# Design review: a nanobody against ribosomal protein uS8

Target, bacterial small ribosomal subunit protein uS8: MNDRISDLLARLQNGIIARKETINVPVTKGNKGVLDILKREEMINGYENDPEDVTMFRVTYMYTDGEPEVSKFVRISKPGLRKYVTAKDIKPVMNGRGISIISTSQGLMSGAVAKSKKLGGELICEIW

Starting nanobody: EVQLVESGGGVVQPGRSLRLSCAASGFTFNFASMHWVRQAPGKGLEWIGNITISGRKRYNPSLKSLVTISRDDSTNTLYLQMNSLRAEDTAIYYCARRDISSDPSSLSFAYWGKGTLVTVSS

Predicted starting complex, target first:
């Protein structure tokens, strides 16, 4: 419960395993930041405030030919064991098929975007 | 106003390569995933592939070995490199930006270019 990003990733992972079309996740600034990146990477179809619960986002997964666009959500940096990378040390995830999410001084962004801006930061997660 | 303008089409011999360009304006290009789609004479639309803002690429499996998509965010330009062209690659080639709606099964692109014709003929 002290790691809101780990909770988000677990919910997203469980929904994929269960082959759901949508799931609900809590409305937080961090969760919104991750979901915005996933939407722009076309790893999810989108998300919206849940009309039935204002404390929740409703996330719509993206499936192609019955298979999810994303199969894994892996937390890297944790409150008890933080992990940081320089822009130089940001590496491709799954040979470029996935993404990393970096918390930088300019906010959350994908590893590729952070590297292009020469920004390092906390390596939050890897998603593929 | 969103505008997408394809160029680089023309007549090319089988076995040759061709690079198509798509000039984009009217939106923040480096925040948009971009797609290539083609339509052969008398046929339906065929998705070629996409490239995301981070450079992730996906391709139609039937075309994967023949095409490469790239982007240049400094010039707002999308590219399609096609190699070893065949007569069946004759088509109008479009760049498109996806309208990400609540219908994930749709090839519904909200913004289309006018297309550029590629004719592969000896």
């Amino acid at each position: 419960m002290n790691d809101r990003i780990s909770d988000l990733l677990a919910r997203l992972q469980n929904g994929i395993i269960a082959r759901k079309e949508t799931i609900n996740v809590p409305v937080t600034k961090g969760n919104k930041g991750v979901l915005d990146i996933l939407k722009r990477e076309e790893m999810i179809n989108g998300y919206e405030n849940d009309p039935e619960d204002v404390t929740m986002f409703r996330v719509t997964y993206m499936y192609t030919d019955g298979e999810p666009e994303v199969s894994k959500f892996v937390r890297i940096s944790k409150p008890g064991l933080r992990k940081y990378v320089t822009a130089k040390d940001i590496k491709p995830v799954m040979n470029g098929r996935g993404i990393s999410i970096i918390s930088t001084s300019q906010g959350l962004m994908s590893g590729a975007v952070a590297k292009s801006k020469k920004l390092g930061g906390e390596l939050i997660c890897e998603i593929w | 106003e969103v505008q997408l303008v394809e160029s680089g089409g023309g007549v090319v011999q089988p076995g040759r390569s061709l690079r198509l360009s798509c000039a984009a304006s009217g939106f923040t290009f480096n925040f948009a995933s971009m797609h290539w789609v083609r339509q052969a004479p008398g046929k339906g639309l065929e998705w070629i592939g996409n490239i995301t803002i981070s450079g992730r690429k996906r391709y139609n499996p039937s075309l994967k070995s023949l095409v490469t998509i790239s982007r240049d965010d400094s010039t707002n330009t999308l590219y399609l490199q096609m190699n070893s062209l065949r007569a069946e690659d004759t088509a109008i080639y479009y760049c498109a930006r996806r309208d990400i709606s609540s219908d994930p099964s749709s090839l519904s692109f909200a913004y289309w270019g006018k297309g550029t014709l590629v004719t592969v003929s000896s």

The site centred on target Arg40, Glu41 and Glu42, where a helix runs into a loop. Binder Thr52, Ser54 and Arg56 of CDR2 surrounded Glu41, while binder His35 and Asn50 hydrogen-bonded to Glu42. Binder Ser33 and Ile53 contacted Arg40. On the flanks, binder Arg58 paired with target Glu69, and binder Arg98 of CDR3 reached target Asn45.

All structures were generated by a model and all binding effects predicted from them, with nothing measured. Residues are numbered sequentially along each chain, without an antibody numbering scheme. Each variant was compared with the incumbent, the best design up to that point.

## 1. S33I+T52E+R98K

The predicted effect of S33I+T52E+R98K was negative, so the starting design stayed. The three original residues had hydrogen-bonded to the target's Arg40 backbone, Glu41 and Asn45, respectively. The variant could not be placed reliably, but removing a hydroxyl and setting an acid beside Glu41 were both plausible costs.

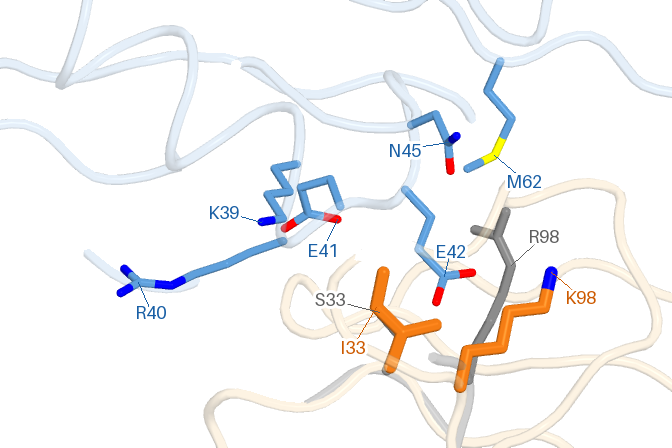
R98K and S33I laid onto the earlier pose near target Arg40, Glu42 and Asn45, with old side chains gray, new ones orange and target residues blue. The close-ups each come from a single predicted structure, whose polar contacts are dashed; the text goes by what most predictions agree on, which may be fewer bonds.

## 2. I53L+S54G+S102W

I53L+S54G+S102W came out behind in the prediction and was dropped. Binder Ile53 had rested against target Arg40, and binder Ser54 had bonded to target Glu41 through both backbone and side chain. Glycine lacks that hydroxyl, and tryptophan may have crowded target Asn45, though no dependable pose emerged to check either idea.

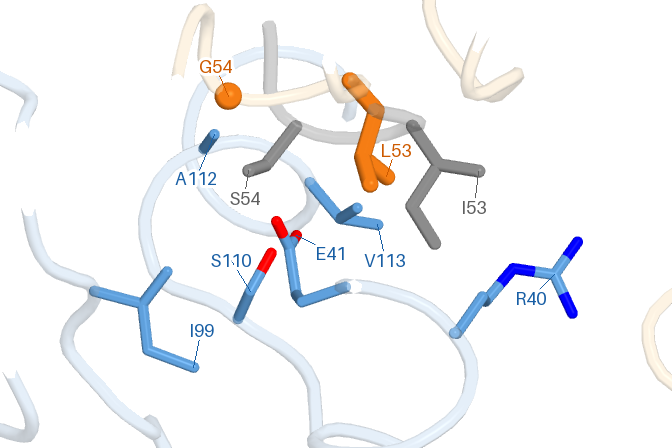
S54G and I53L near target Arg40, Glu41 and Val113.

## 3. N30F+S101A

N30F+S101A left predicted binding about level, and the starting design remained the incumbent. Binder Phe30 reached target Val113, where asparagine had made no lasting contact, while binder Ala101 gave up a faint touch on target Asn45. Binder Arg58 gained a salt bridge to target Glu42, but binder Arg98 lost its Asn45 bond. Gains and losses may have cancelled.

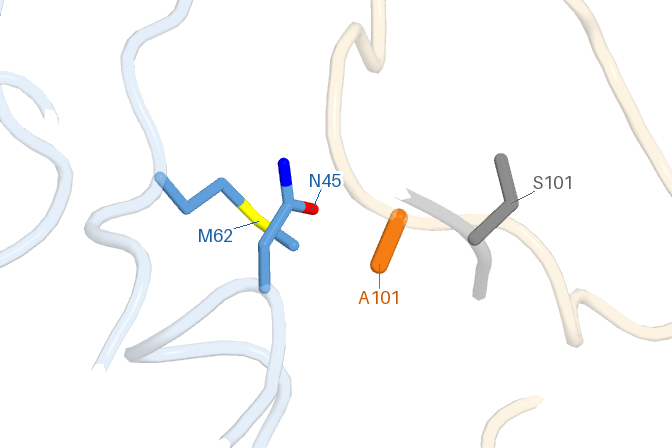
S101A near target Asn45 and Met62.

## 4. N30F+S105G

N30F+S105G was expected to help and became the incumbent. Two previously unengaged binder positions found partners: Phe30 lay against target Ser116, and the Gly105 backbone hydrogen-bonded to target Asn45, which binder Arg98 released. Glycine allows backbone angles that serine disfavors and may have let CDR3 approach the target strand, although neither edit was tested alone.

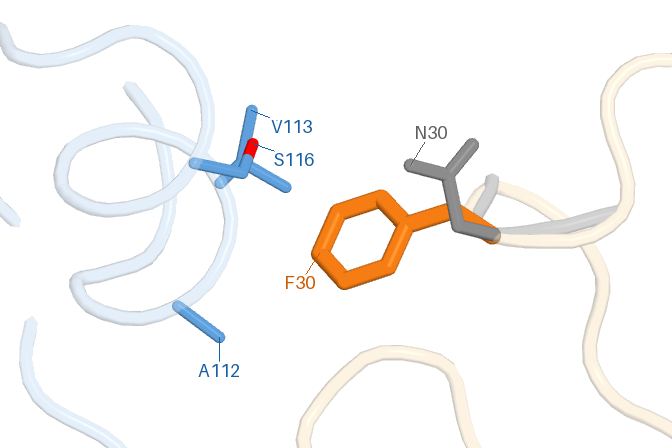
N30F near target Ala112, Val113 and Ser116, with the old binder laid onto the new pose.

## 5. I53P+S101A

I53P+S101A came out ahead in the prediction, and both edits were carried forward. Binder Pro53 kept isoleucine's contact with target Arg40 but lost the one with Glu41. Binder Ala101 settled against target Asn45, whereas serine had only grazed target Lys39. Proline may have steadied CDR2, but the pose also shifted, moving a salt bridge of binder Arg56 from target Glu69 back to Glu41.

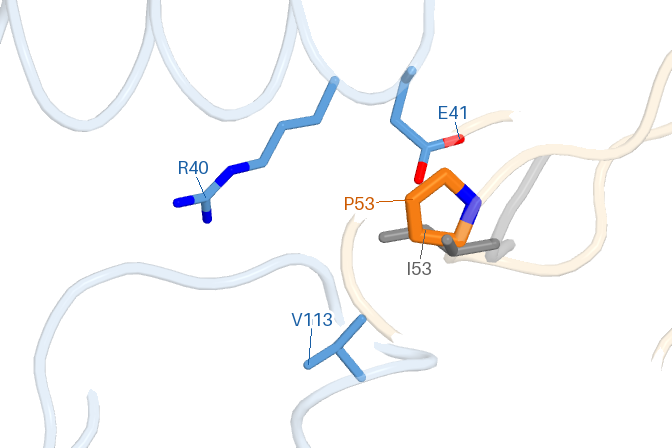
I53P near target Arg40, Glu41 and Val113.

## 6. S33V+S108D

S33V+S108D was expected to hurt badly and was discarded. Binder Ser33 had bonded to the backbone of target Arg40, while binder Ser108 had no regular partner. No trustworthy pose resulted. Valine's side chain cannot hydrogen-bond, and an added aspartate may have suited this glutamate-rich site poorly.

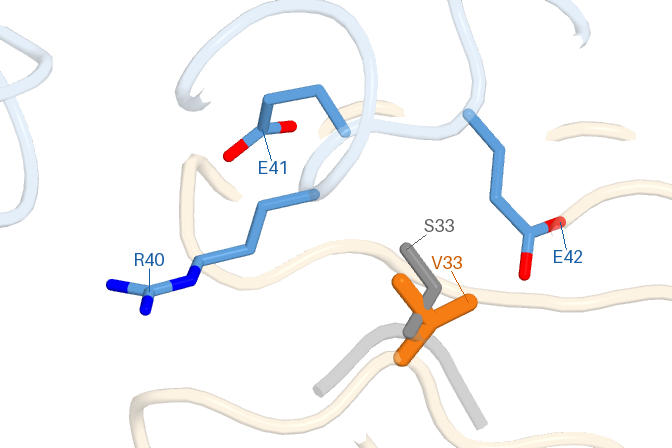
S33V near target Arg40, Glu41 and Glu42.

## 7. P53F+S54D

For P53F+S54D the predicted effect was strongly negative, and the incumbent stood. Binder Pro53 had touched target Arg40, with neighboring Ser54 bonded to target Glu41. The variant's placement was uncertain, but aspartate would probably repel that glutamate, and phenylalanine might not fit the space proline had occupied.

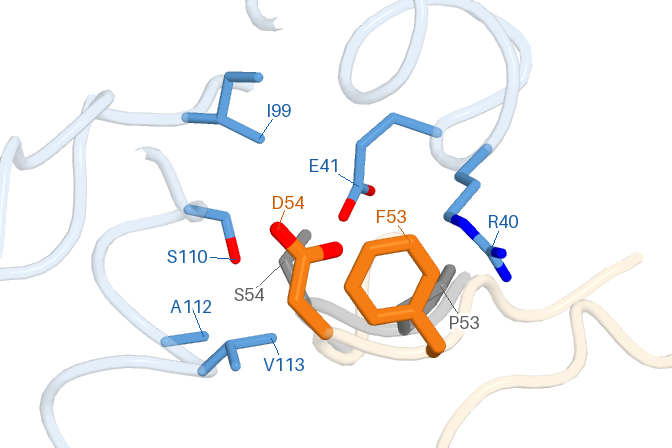
S54D and P53F near target Arg40, Glu41 and Val113.

## 8. S33K+R58T

S33K+R58T fell far behind in the prediction and was not kept. It removed the hydroxyl that bonded to the target's Arg40 backbone and the charge that paired with target Glu69, and it yielded no convincing pose. Lysine might seem suited to the nearby glutamates, but it may have been too long for serine's position.

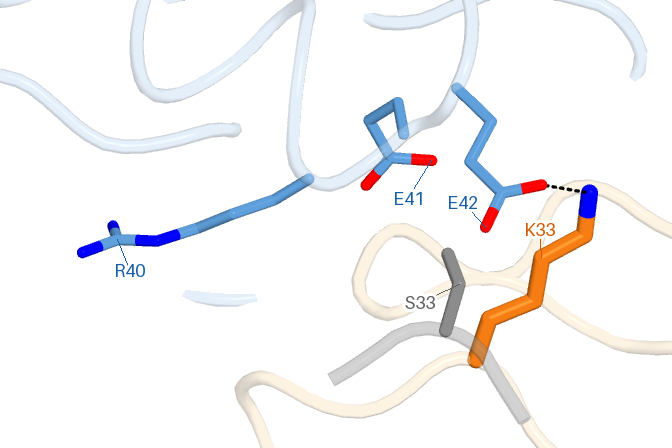
S33K beside target Arg40, Glu41 and Glu42.

## 9. H35N+S54D

H35N+S54D had a strongly negative predicted effect and was set aside. Binder His35 and Ser54 had hydrogen-bonded to target Glu42 and Glu41, respectively. With no reliable pose, the reasons were only inferred: asparagine may have fallen short of Glu42, while aspartate again would have put like charges together.

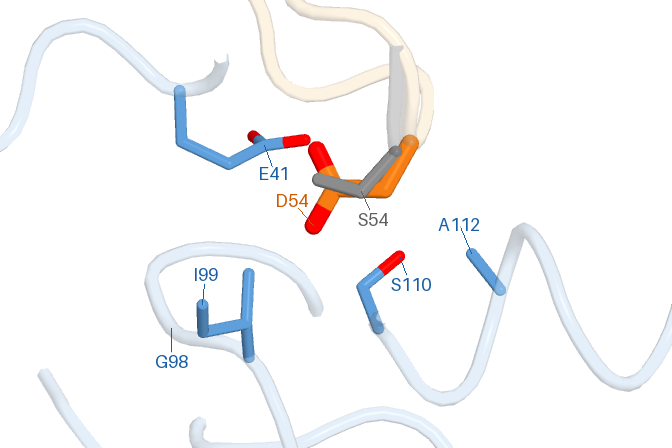
S54D laid onto the earlier pose near target Glu41, Ile99 and Ser110.

## 10. F31E+I100P+D103P

The predicted effect of F31E+I100P+D103P was positive, making it the incumbent. Binder Glu31 lay against target Arg40 as phenylalanine had, now with a complementary charge, though no salt bridge appeared. Binder position 100, previously free, gained a backbone hydrogen bond to target Lys39, while 103 stayed unengaged. The pose shifted, taking binder Pro104 from target Met62 and Thr64 to Gly46 and Tyr47. The new prolines may have reshaped CDR3, but the three contributions could not be separated.

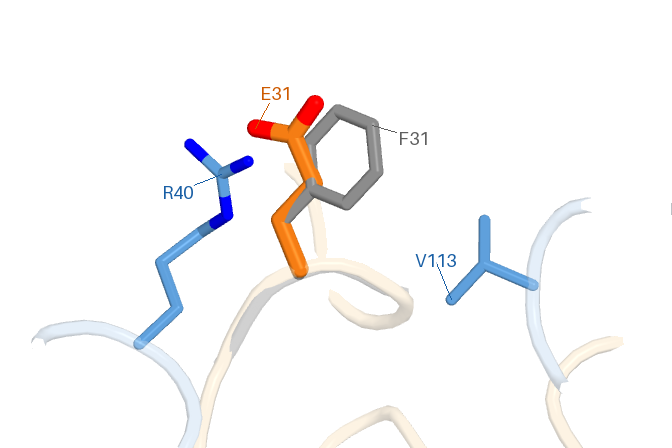
F31E near target Arg40 and Val113.

## 11. S33V+P100D

The prediction put S33V+P100D far behind, so neither edit was retained. Binder Val33 still touched target Glu42 but lost the bond to the Arg40 backbone, and binder Asp100 merely brushed target Lys39 where proline had bonded. Binder His35 also lost its bond to Glu42, suggesting that the disturbance spread through the polar core.

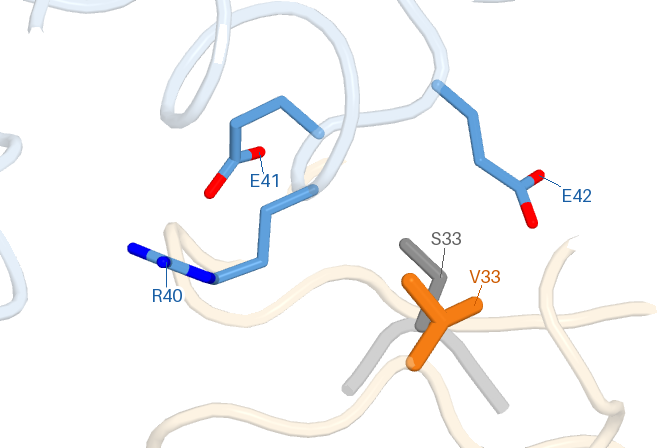
S33V beside target Arg40, Glu41 and Glu42.

## 12. H35Q+T52S

H35Q+T52S was expected to hurt, and the incumbent held. Binder Gln35 still bonded to target Glu42, and binder Ser52 kept threonine's contacts with target Glu41. Only the contact between binder Leu107 and target Met62 disappeared, so the contacts at the edited positions did not explain the decline.

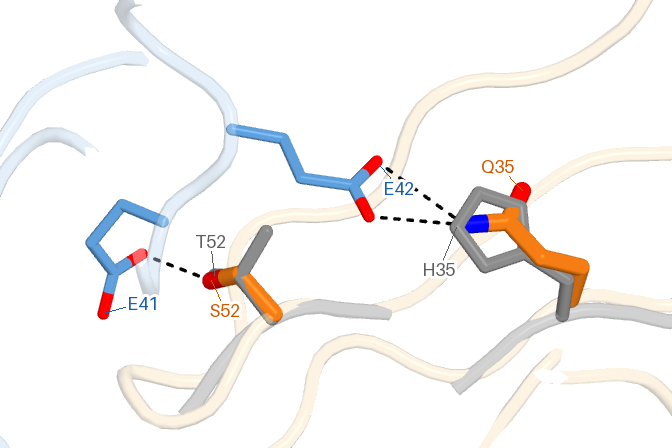
T52S and H35Q beside target Glu41 and Glu42.

## 13. P53I+S106I

With P53I+S106I the predicted effect was strongly negative, and both edits were dropped. Binder Ile53 met target Val113 in place of Arg40 and Glu41, and binder Ile106 lost serine's slight contact with target Asn45. Binder Glu31 and Ser33 also lost packing against Arg40 and Glu42, respectively. New contacts appeared on the flank, but apparently did not make up for the loosened centre.

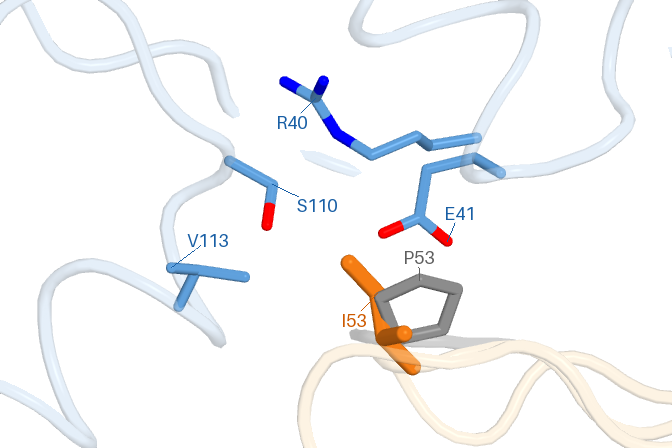
P53I near target Arg40, Glu41 and Val113.

## 14. S102A+L107Q

S102A+L107Q came out ahead in the prediction and took over as incumbent. Binder Gln107 preserved leucine's packing against target Met62 and added a hydrogen bond to the backbone of target Tyr63. Binder Ala102 gave up a backbone bond to target Lys39, while binder Ser106 gained one to target Asn45. Glutamine's ability to both pack and bond offered a plausible explanation, though it was not tested alone.

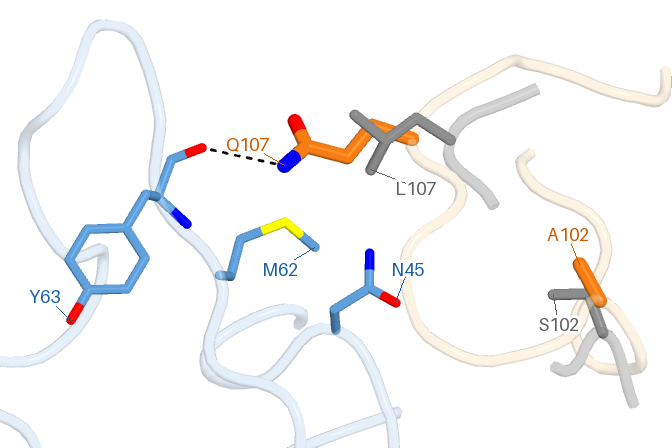
L107Q and S102A near target Asn45, Met62 and Tyr63.

## 15. E31F+P53L

E31F+P53L was expected to hurt considerably and was not adopted. Both new residues kept their predecessors' partners, target Arg40 for Phe31 and target Arg40 and Glu41 for Leu53. The losses lay in CDR3, where binder Pro104 left target Thr60 and binder Gln107 lost its bond to target Tyr63. Removing a complementary charge or proline's rigidity may have altered how the loops sat.

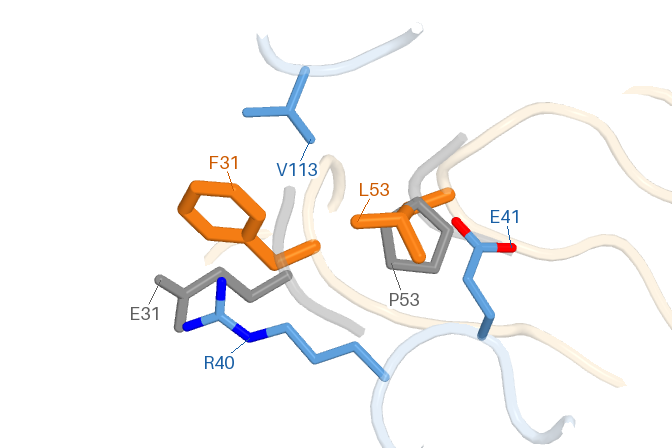
P53L and E31F near target Arg40, Glu41 and Val113.

## 16. G105T+Q107L

G105T+Q107L had a negative predicted effect, leaving the incumbent in place. Binder positions 105 and 106 both lost their backbone bonds to target Asn45, and binder Leu107 only skimmed that residue, abandoning target Met62 and Tyr63. Branched threonine may have resisted the loop shape that glycine allowed.

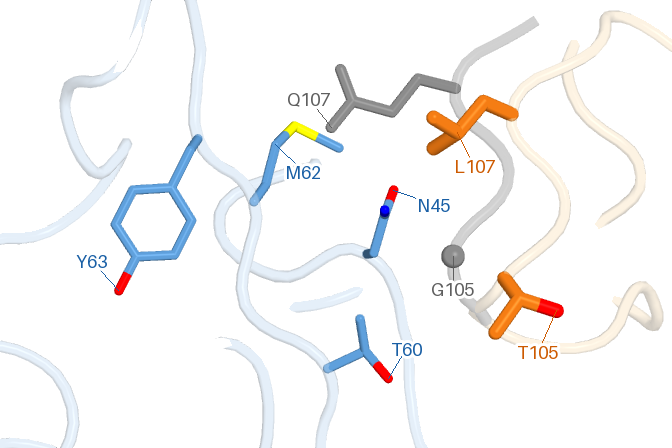
Q107L and G105T near target Asn45, Met62 and Tyr63.

## 17. T52Q+S54R+G105N

T52Q+S54R+G105N came out far behind in the prediction and was discarded. Binder Thr52 and Ser54 had bonded to target Glu41, and binder Gly105 to target Asn45. The variant found no credible pose. All three replacements were larger, so crowding may have outweighed any attraction between arginine and Glu41.

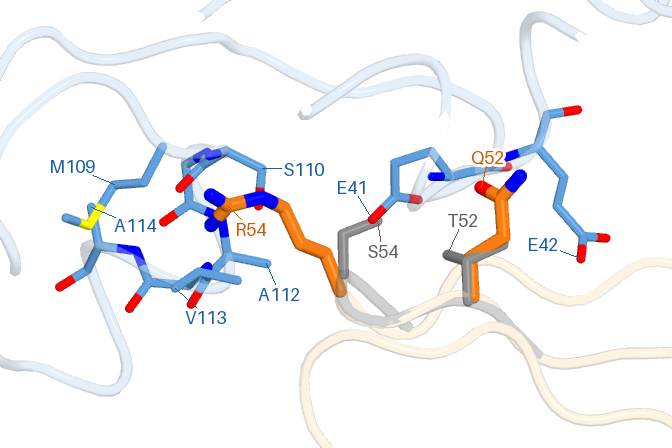
S54R and T52Q laid onto the earlier pose near target Glu41, Glu42 and Ser110.

## The resulting design

The best design was variant 14, which carried N30F+F31E+I53P+I100P+S101A+S102A+D103P+S105G+L107Q. It came out far ahead of the start in the prediction, with a confidently modelled interface.

Final sequence: EVQLVESGGGVVQPGRSLRLSCAASGFTFFEASMHWVRQAPGKGLEWIGNITPSGRKRYNPSLKSLVTISRDDSTNTLYLQMNSLRAEDTAIYYCARRDPAAPPGSQSFAYWGKGTLVTVSS

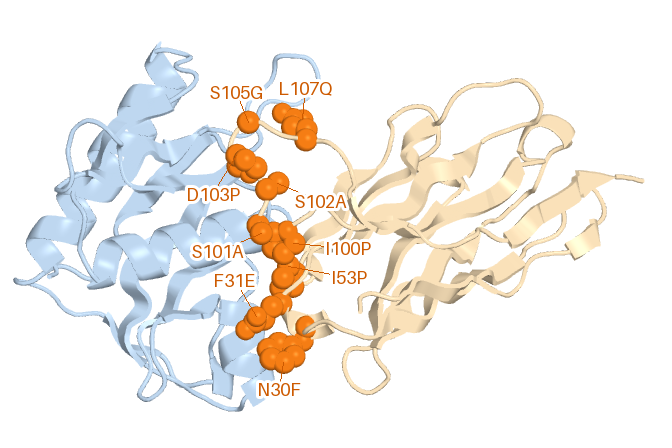
The final complex, with the target pale blue, the binder pale orange and side chains that differ from the start as orange spheres.

## What this target wants from a binder

The predictions favored a closely fitted polar core. Small hydroxyl residues served the target's Arg40 backbone (binder Ser33) and Glu41 (binder Thr52 and Ser54), while binder His35 and Asn50 bonded to target Glu42. Binder Arg56, Arg58 and Arg98 supplied positive charge for target Glu41, Glu69 and Glu42, respectively. Asn50 and Arg56 were never edited, so their importance rested on contacts alone.

Around that core, the favored design set binder Glu31 and Pro53 against target Arg40. Its proline-rich CDR3 bonded to target Lys39 through the Pro100 backbone and laid Pro104 on the target strands. Binder Gly105 and Ser106 presented their backbones to target Asn45, and binder Gln107 combined packing at target Met62 with a hydrogen bond at Tyr63.

The predictions disfavored every variant that changed binder positions 33, 35, 52 or 54, even conservatively, as well as those that enlarged Pro53 or Gly105. Acids facing target Glu41 and extra bulk in the core looked most worth avoiding. Because edits always came in groups, these preferences were inferences from combinations.